# Designing a minibinder against RbsA, edit by edit

RbsA is the ATP-binding protein of a bacterial ribose importer. Our binder is a helical miniprotein of 71 residues.

Target sequence: MPTPQSEMSGHNPGADSGARPPLIELRGITKKFGGYTALDGVDLKIGEAEAVGIIGDNGAGKSTLVKVLSGVHRPSSGTMLFRGQKLTLGSPLDARRNGVEMIYQDLALCEDLDVAQNIFLGRELKKNFGPFRVLDRQAMTEAAANDIADMGLDFDVEREVGQLSGGERQMVAVARALQFDPAALLMDEPTAALSAEKIRKLWEMIGRLKQRGVSILLVSHRFTDILNICDRIVVVRAGRIAGEMMPHELPPAQTMAMMTEMMTGDTVGNGAEA

Starting binder: MKKTLREFISDLVEKFLGKDPDPKDKKEQFKKEFEKIKEKYFKTKKQKELLDRLYKGLLEYLEFYAEERKR

The site centres on the target helix running through Ala253, Met256, Thr260 and Glu261, flanked by Asp57 and the stretch from His221 to Thr224. The binder meets it mainly with helices 1 and 3.

All structures and binding effects here come from computation, not measurement. Each design edits the reference, meaning the best binder so far. Edited residues are the binder's, and their contact partners are the target's.

## 1. Positions 57 and 60

Problem: What are glutamine in place of Gly57 and aspartate in place of Glu60 likely to do to binding?

Solution: Likely enhance it. On helix 3, Gly57 hardly reaches the target, whereas glutamine rests against Phe223 and hydrogen-bonds to the backbone of His221 and Phe223. The shorter Asp60 keeps the salt bridge to Arg222 and hydrogen bond to Thr224. Filling the space at 57 plausibly helps, though the binder also shifts. This becomes the reference.

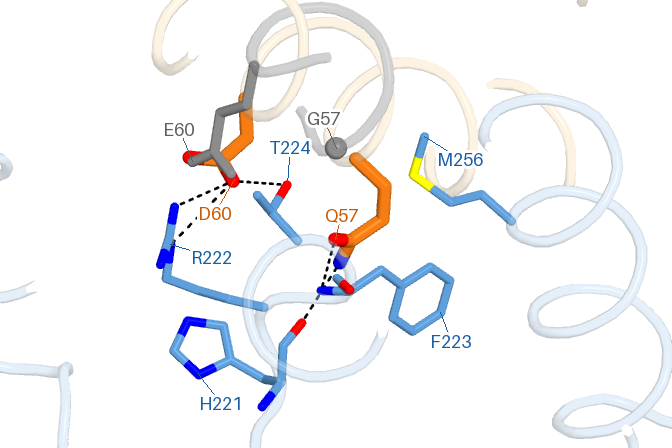
Glutamine in place of Gly57 and aspartate in place of Glu60 near target His221 to Thr224, with old side chains gray, new ones orange and target residues blue. Dashes in these pictures mark polar contacts in a single prediction; a bond that most other predictions lack is treated as absent in the text.

## 2. Positions 10, 26, 47 and 58

Problem: Suppose we put valine in place of Ser10, leucine in place of Lys26, asparagine in place of Gln47 and tyrosine in place of Leu58. What happens to binding?

Solution: It likely improves. On helix 3, Leu58 touches Ala253 and Met256; tyrosine packs against Phe223 and Met256 while hydrogen-bonding to Thr260 and the Met256 backbone. A ring with a polar tip seems suited to this partly greasy surface. Asn47, replacing a largely idle glutamine, hydrogen-bonds to Asp266 and the Thr264 backbone. Val10 adds Ala253 to its Gln254 contact, and position 26 stays off the interface. The pose shifts, credit cannot be divided, and all four edits carry forward.

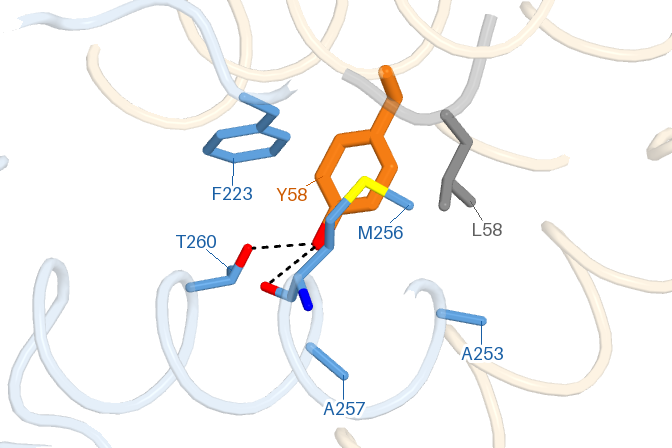
Tyrosine in place of Leu58, with target Phe223, Met256 and Thr260.

## 3. Positions 57 and 61

Problem: How would you characterise the effect of alanine in place of Gln57 and histidine in place of Tyr61?

Solution: Very unfavourable: predicted binding suffers badly, and no reliable pose emerges. In the reference, Gln57 lies against His221 and Phe223, and Tyr61 covers Thr224, Leu227, Pro252 and Met256. Smaller side chains probably leave this largely hydrophobic patch underfilled. The reference stays.

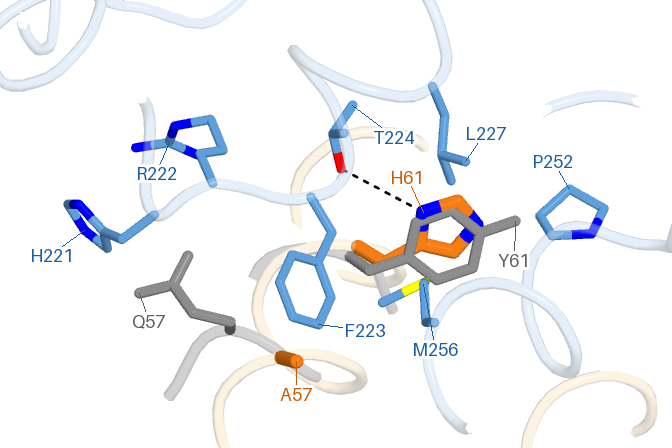
Histidine in place of Tyr61 and alanine in place of Gln57, with target His221, Phe223, Leu227 and Met256.

## 4. Positions 41 and 71

Problem: With glutamine in place of Tyr41 and leucine in place of Arg71, does the binder hold the target more tightly?

Solution: No, predicted binding is weaker. Tyr41, on helix 2, only grazes Asp266 and Val268, and glutamine still brushes Val268. Position 71 has no lasting contact either way. The contacts do not explain the loss, and neither edit is kept.

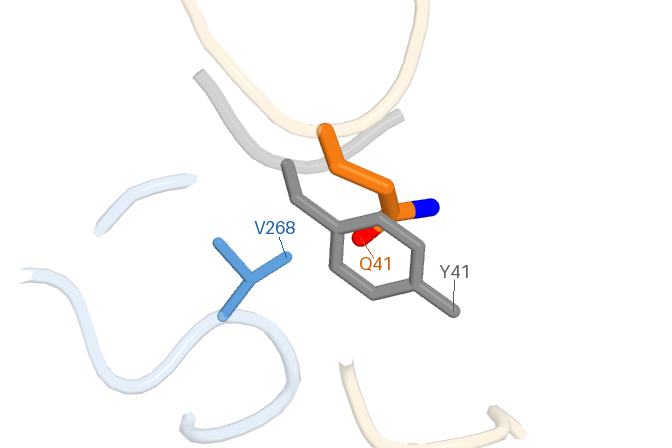
Glutamine in place of Tyr41, beside target Val268.

## 5. Positions 41 and 58

Problem: What are isoleucine in place of Tyr41 and leucine in place of Tyr58 likely to do to binding?

Solution: Likely diminish it. Leu58 touches Ala253 and Met256 but gives up Phe223 and the tyrosine's hydrogen bonds, a plausible cause. Position 41 stays marginal, now skimming Gly269 and Gly271, and the binder shifts. Both tyrosines remain in the reference.

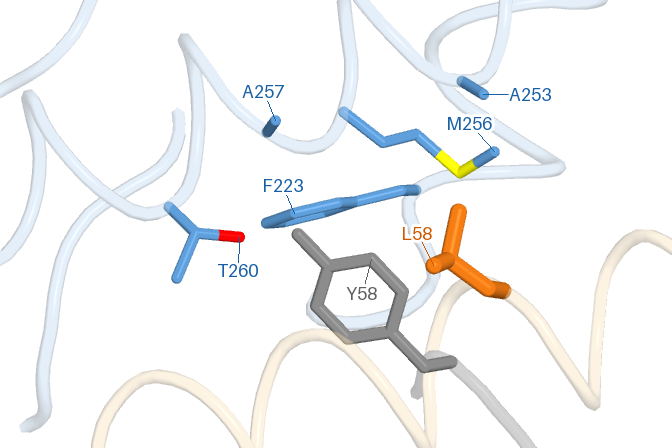
Leucine in place of Tyr58, with target Phe223, Ala253, Met256 and Thr260.

## 6. Positions 6 and 47

Problem: Suppose we introduce tyrosine in place of Arg6 and histidine in place of Asn47. How does binding respond?

Solution: It probably weakens greatly. Arg6, on helix 1, lies along Ala257 and Met258 and forms a salt bridge with Glu261. Uncharged tyrosine touches only Gln254 and Ala257. In the shifted pose, His47 trades Thr264 and Asp266 for Thr267 and Gly271. Losing either polar anchor could be costly, and we keep the reference.

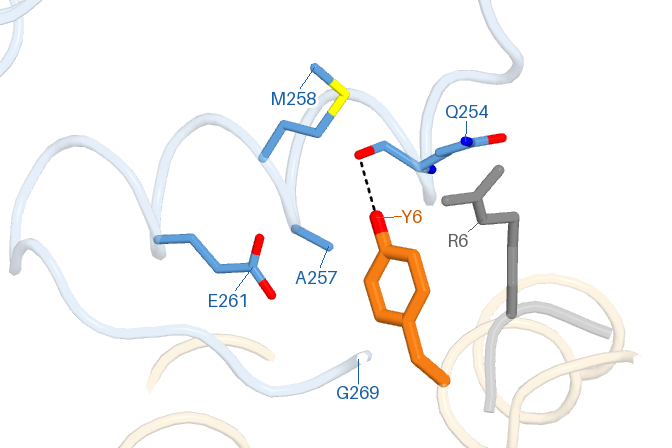
Tyrosine in place of Arg6 near target Gln254, Ala257 and Glu261, with the old binder laid onto the new pose.

## 7. Positions 5 and 64

Problem: What is the effect of glutamine in place of Leu5 and isoleucine in place of Phe64?

Solution: Strongly unfavourable in the prediction, which cannot place the binder with confidence. Leu5 on helix 1 normally rests on Glu261, and Phe64 on helix 3 meets Arg200, Trp203 and Thr224. One edit adds polarity and the other removes a ring, but this pair cannot tell us which matters. Both are dropped.

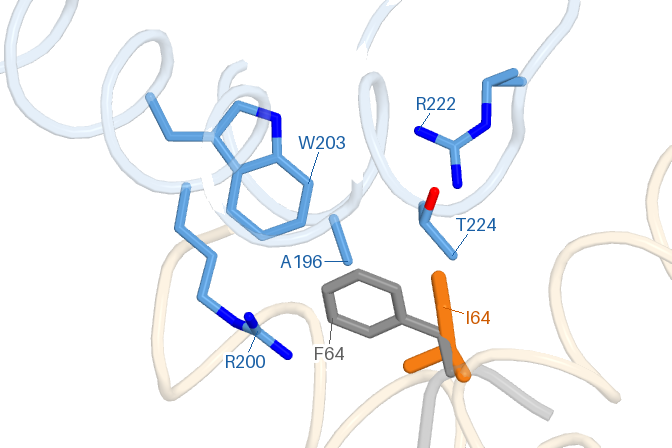
Isoleucine in place of Phe64 near target Arg200, Trp203 and Thr224, with the variant laid onto the earlier pose.

## 8. Positions 5, 9, 10 and 60

Problem: Is binding tighter with tyrosine in place of Leu5, tryptophan in place of Ile9, tyrosine in place of Val10 and glutamine in place of Asp60?

Solution: No, it is predicted to be far weaker, with no dependable pose. Leu5, Ile9 and Val10 sit against the target helix from Ala253 to Glu261, where large rings may not fit. Gln60 also lacks the charge that pairs with Arg222. The reference stands.

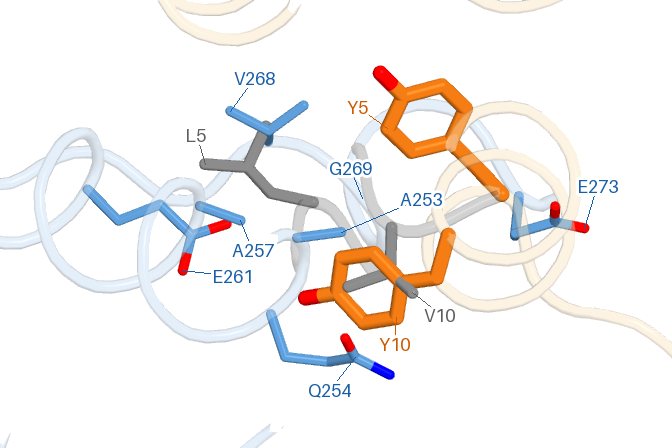
Tyrosines in place of Val10 and Leu5, with target Ala253, Gln254 and Glu261.

## 9. Positions 10, 43, 60 and 71

Problem: What would alanine in place of Val10, arginine in place of Lys43, asparagine in place of Asp60 and lysine in place of Arg71 do to binding?

Solution: Likely diminish it sharply; the model finds no convincing complex. Loop positions 43 and 71 have no stable target contact in the reference, so suspicion falls on the others. Alanine offers Ala253 and Gln254 less surface, and neutral asparagine cannot form the Arg222 salt bridge. Nothing carries forward.

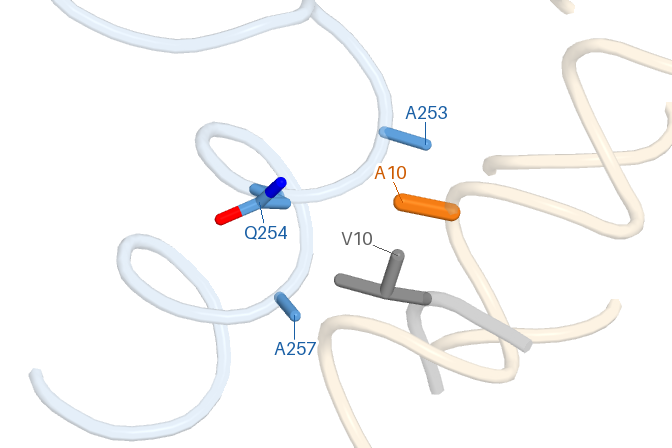
Alanine in place of Val10, with target Ala253, Gln254 and Ala257.

## 10. Positions 10 and 58

Problem: Suppose the binder takes glutamate in place of Val10 and serine in place of Tyr58. What follows?

Solution: Binding probably weakens greatly, and the pose becomes uncertain. Glutamate brings a charge to valine's spot against Ala253. Serine has a hydroxyl, but presumably neither the reach to Thr260 nor the bulk to cover Phe223 and Met256. The reference is unchanged.

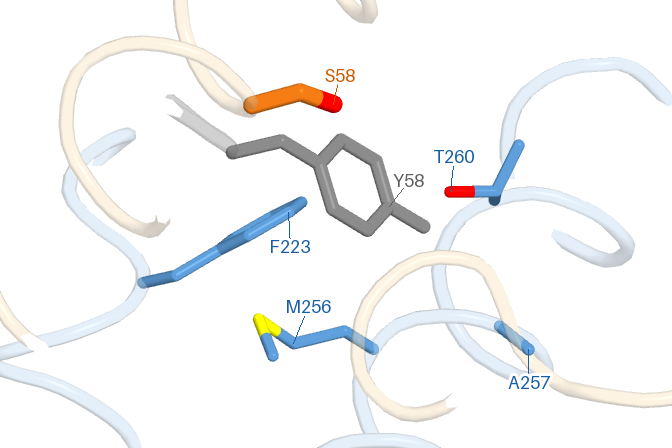
Serine in place of Tyr58 near target Phe223, Met256 and Thr260, with the variant laid onto the earlier pose.

## 11. Positions 9, 14, 50 and 53

Problem: How would you characterise glutamine in place of Ile9, serine in place of Glu14, lysine in place of Leu50 and lysine in place of Arg53?

Solution: Very unfavourable for predicted binding, with no trustworthy pose. Ile9 packs against Ala257 and Thr260, and Leu50 against target Asp57, Met263 and Thr264, so polar replacements probably spoil these contacts. Lys53 retains the charge that arginine pairs with target Asp57, and Glu14 only skims Ala253, making them lesser suspects. All four edits are discarded.

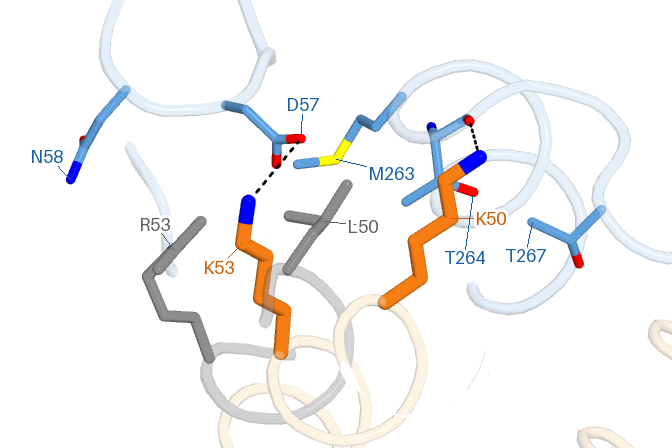
Lysines in place of Leu50 and Arg53, with target Asp57, Met263 and Thr264.

## 12. Positions 3, 10, 42 and 54

Problem: Does binding tighten with leucine in place of Lys3, isoleucine in place of Val10, proline in place of Phe42 and methionine in place of Leu54?

Solution: No, the model expects weaker binding. Loop residue Phe42 rests on Thr264 and Asp266, contacts that proline loses. As the binder shifts, Met54 on helix 3 keeps Thr260 but exchanges Phe223 and Met263 for Ala257, Glu261 and Val268. Ile10 keeps valine's partners and position 3 has none, so 42 and 54 look the likelier causes. The reference holds.

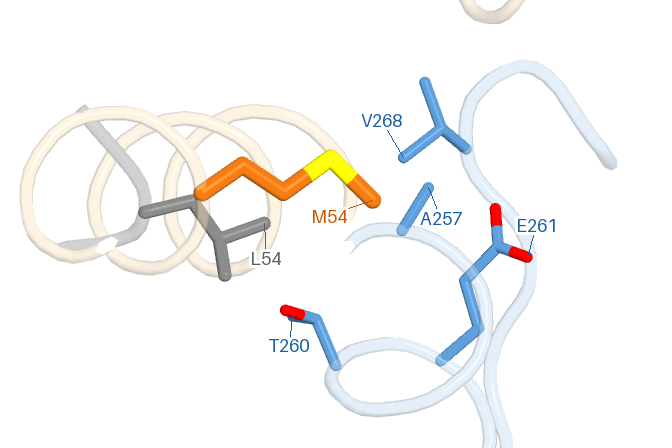
Methionine in place of Leu54 near target Ala257, Thr260, Glu261 and Val268, with the old binder laid onto the new pose.

## 13. Positions 21 and 64

Problem: What are leucine in place of Pro21 and valine in place of Phe64 likely to do to binding?

Solution: Likely enhance it. Valine keeps Thr224 but lets go of Arg200 and Trp203, and loop position 21 stays clear of the target. The contacts do not explain the gain. They do suggest that the ring is dispensable, which points towards Gln5 as the trouble in design 7. Both edits join the reference.

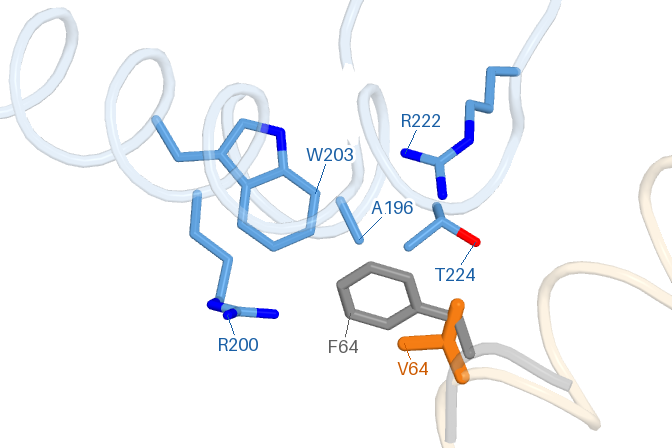
Valine in place of Phe64, with target Arg200, Trp203 and Thr224.

## 14. Positions 5 and 57

Problem: Suppose we try valine in place of Leu5 and methionine in place of Gln57. What happens to binding?

Solution: It probably weakens greatly. Val5 touches Thr267 instead of Glu261, and the binder's Arg6 loses its backbone hydrogen bond to Glu261. Met57 keeps His221 and Phe223, though without glutamine's polar tip. Leucine's particular shape may matter, but neither edit is tested alone, and neither is kept.

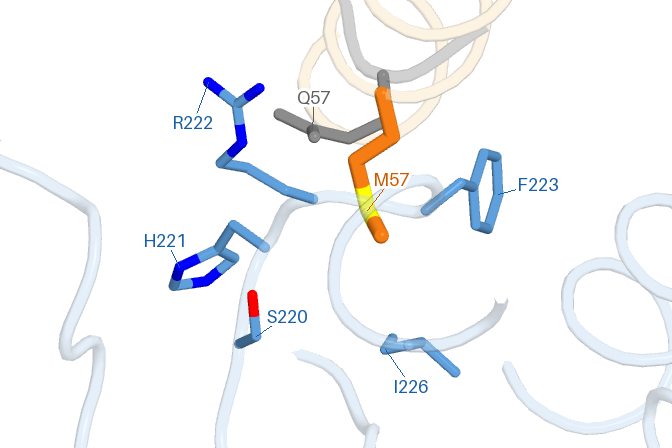
Methionine in place of Gln57, with target His221, Arg222 and Phe223.

## 15. Positions 40, 41, 42 and 58

Problem: What is the effect of leucine in place of Lys40, phenylalanine in place of Tyr41, tyrosine in place of Phe42 and alanine in place of Tyr58?

Solution: Strongly unfavourable: predicted binding falls steeply. Ala58 retains only Met256, losing Phe223 and the hydrogen bonds, which fits the other replacements of Tyr58. The pose shifts, and Tyr42 leaves Thr264 and Asp266. Phe41 settles on Ala272, while position 40 loses a faint touch on Glu273. The reference stays.

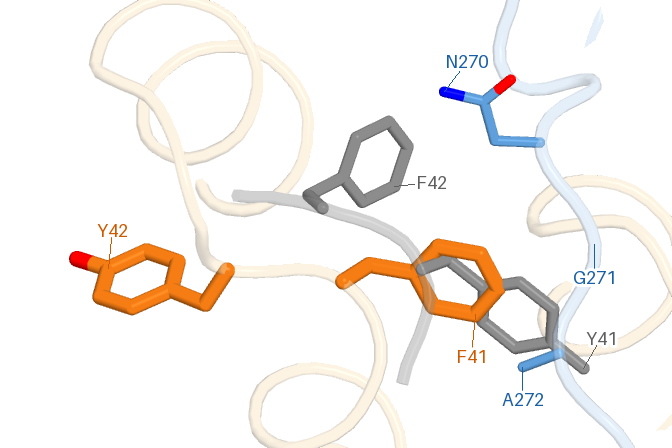
Phenylalanine in place of Tyr41 and tyrosine in place of Phe42 near target Asn270 to Ala272, with the old binder laid onto the new pose.

## What RbsA wants from a binder

The best binder is design 13, which combines its edits with those of designs 1 and 2. It has a confidently modelled interface and is predicted to bind far better than the start.

Final binder: MKKTLREFIVDLVEKFLGKDLDPKDLKEQFKKEFEKIKEKYFKTKKNKELLDRLYKQYLDYLEVYAEERKR

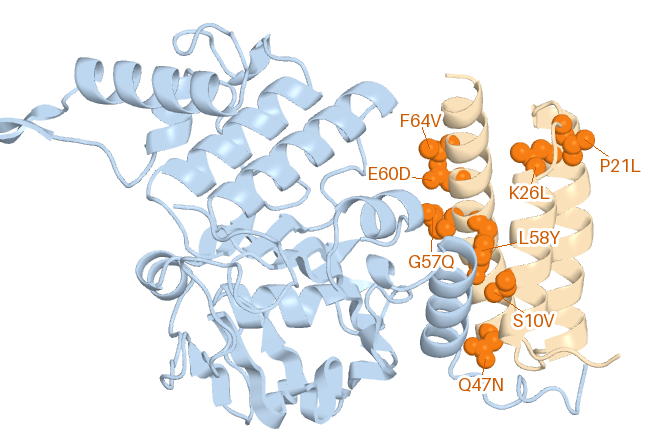
The final complex, with the target pale blue, the binder pale orange and side chains that differ from the start as orange spheres.

Since edits come in groups, single-position preferences are inferences. On binder helix 1, the predictions favour aliphatic Leu5, Ile9 and Val10 along the target helix, with positive Arg6 facing target Glu261.

On helix 3, they favour Leu50 and Leu54 against target Met263, and Gln57, Tyr58 and Tyr61 around target Phe223 and Met256. Tyr58 supplies both a ring and hydrogen bonds. Around these, Phe42 and Asn47 meet target Thr264, Arg53 pairs with target Asp57, and acidic Asp60 pairs with target Arg222. Valine is enough at 64.

The predictions discourage large rings on the contact face of helix 1, polar or charged replacements for the aliphatic contacts, smaller side chains at 57, 58 and 61, and loss of charge at 6 or 60.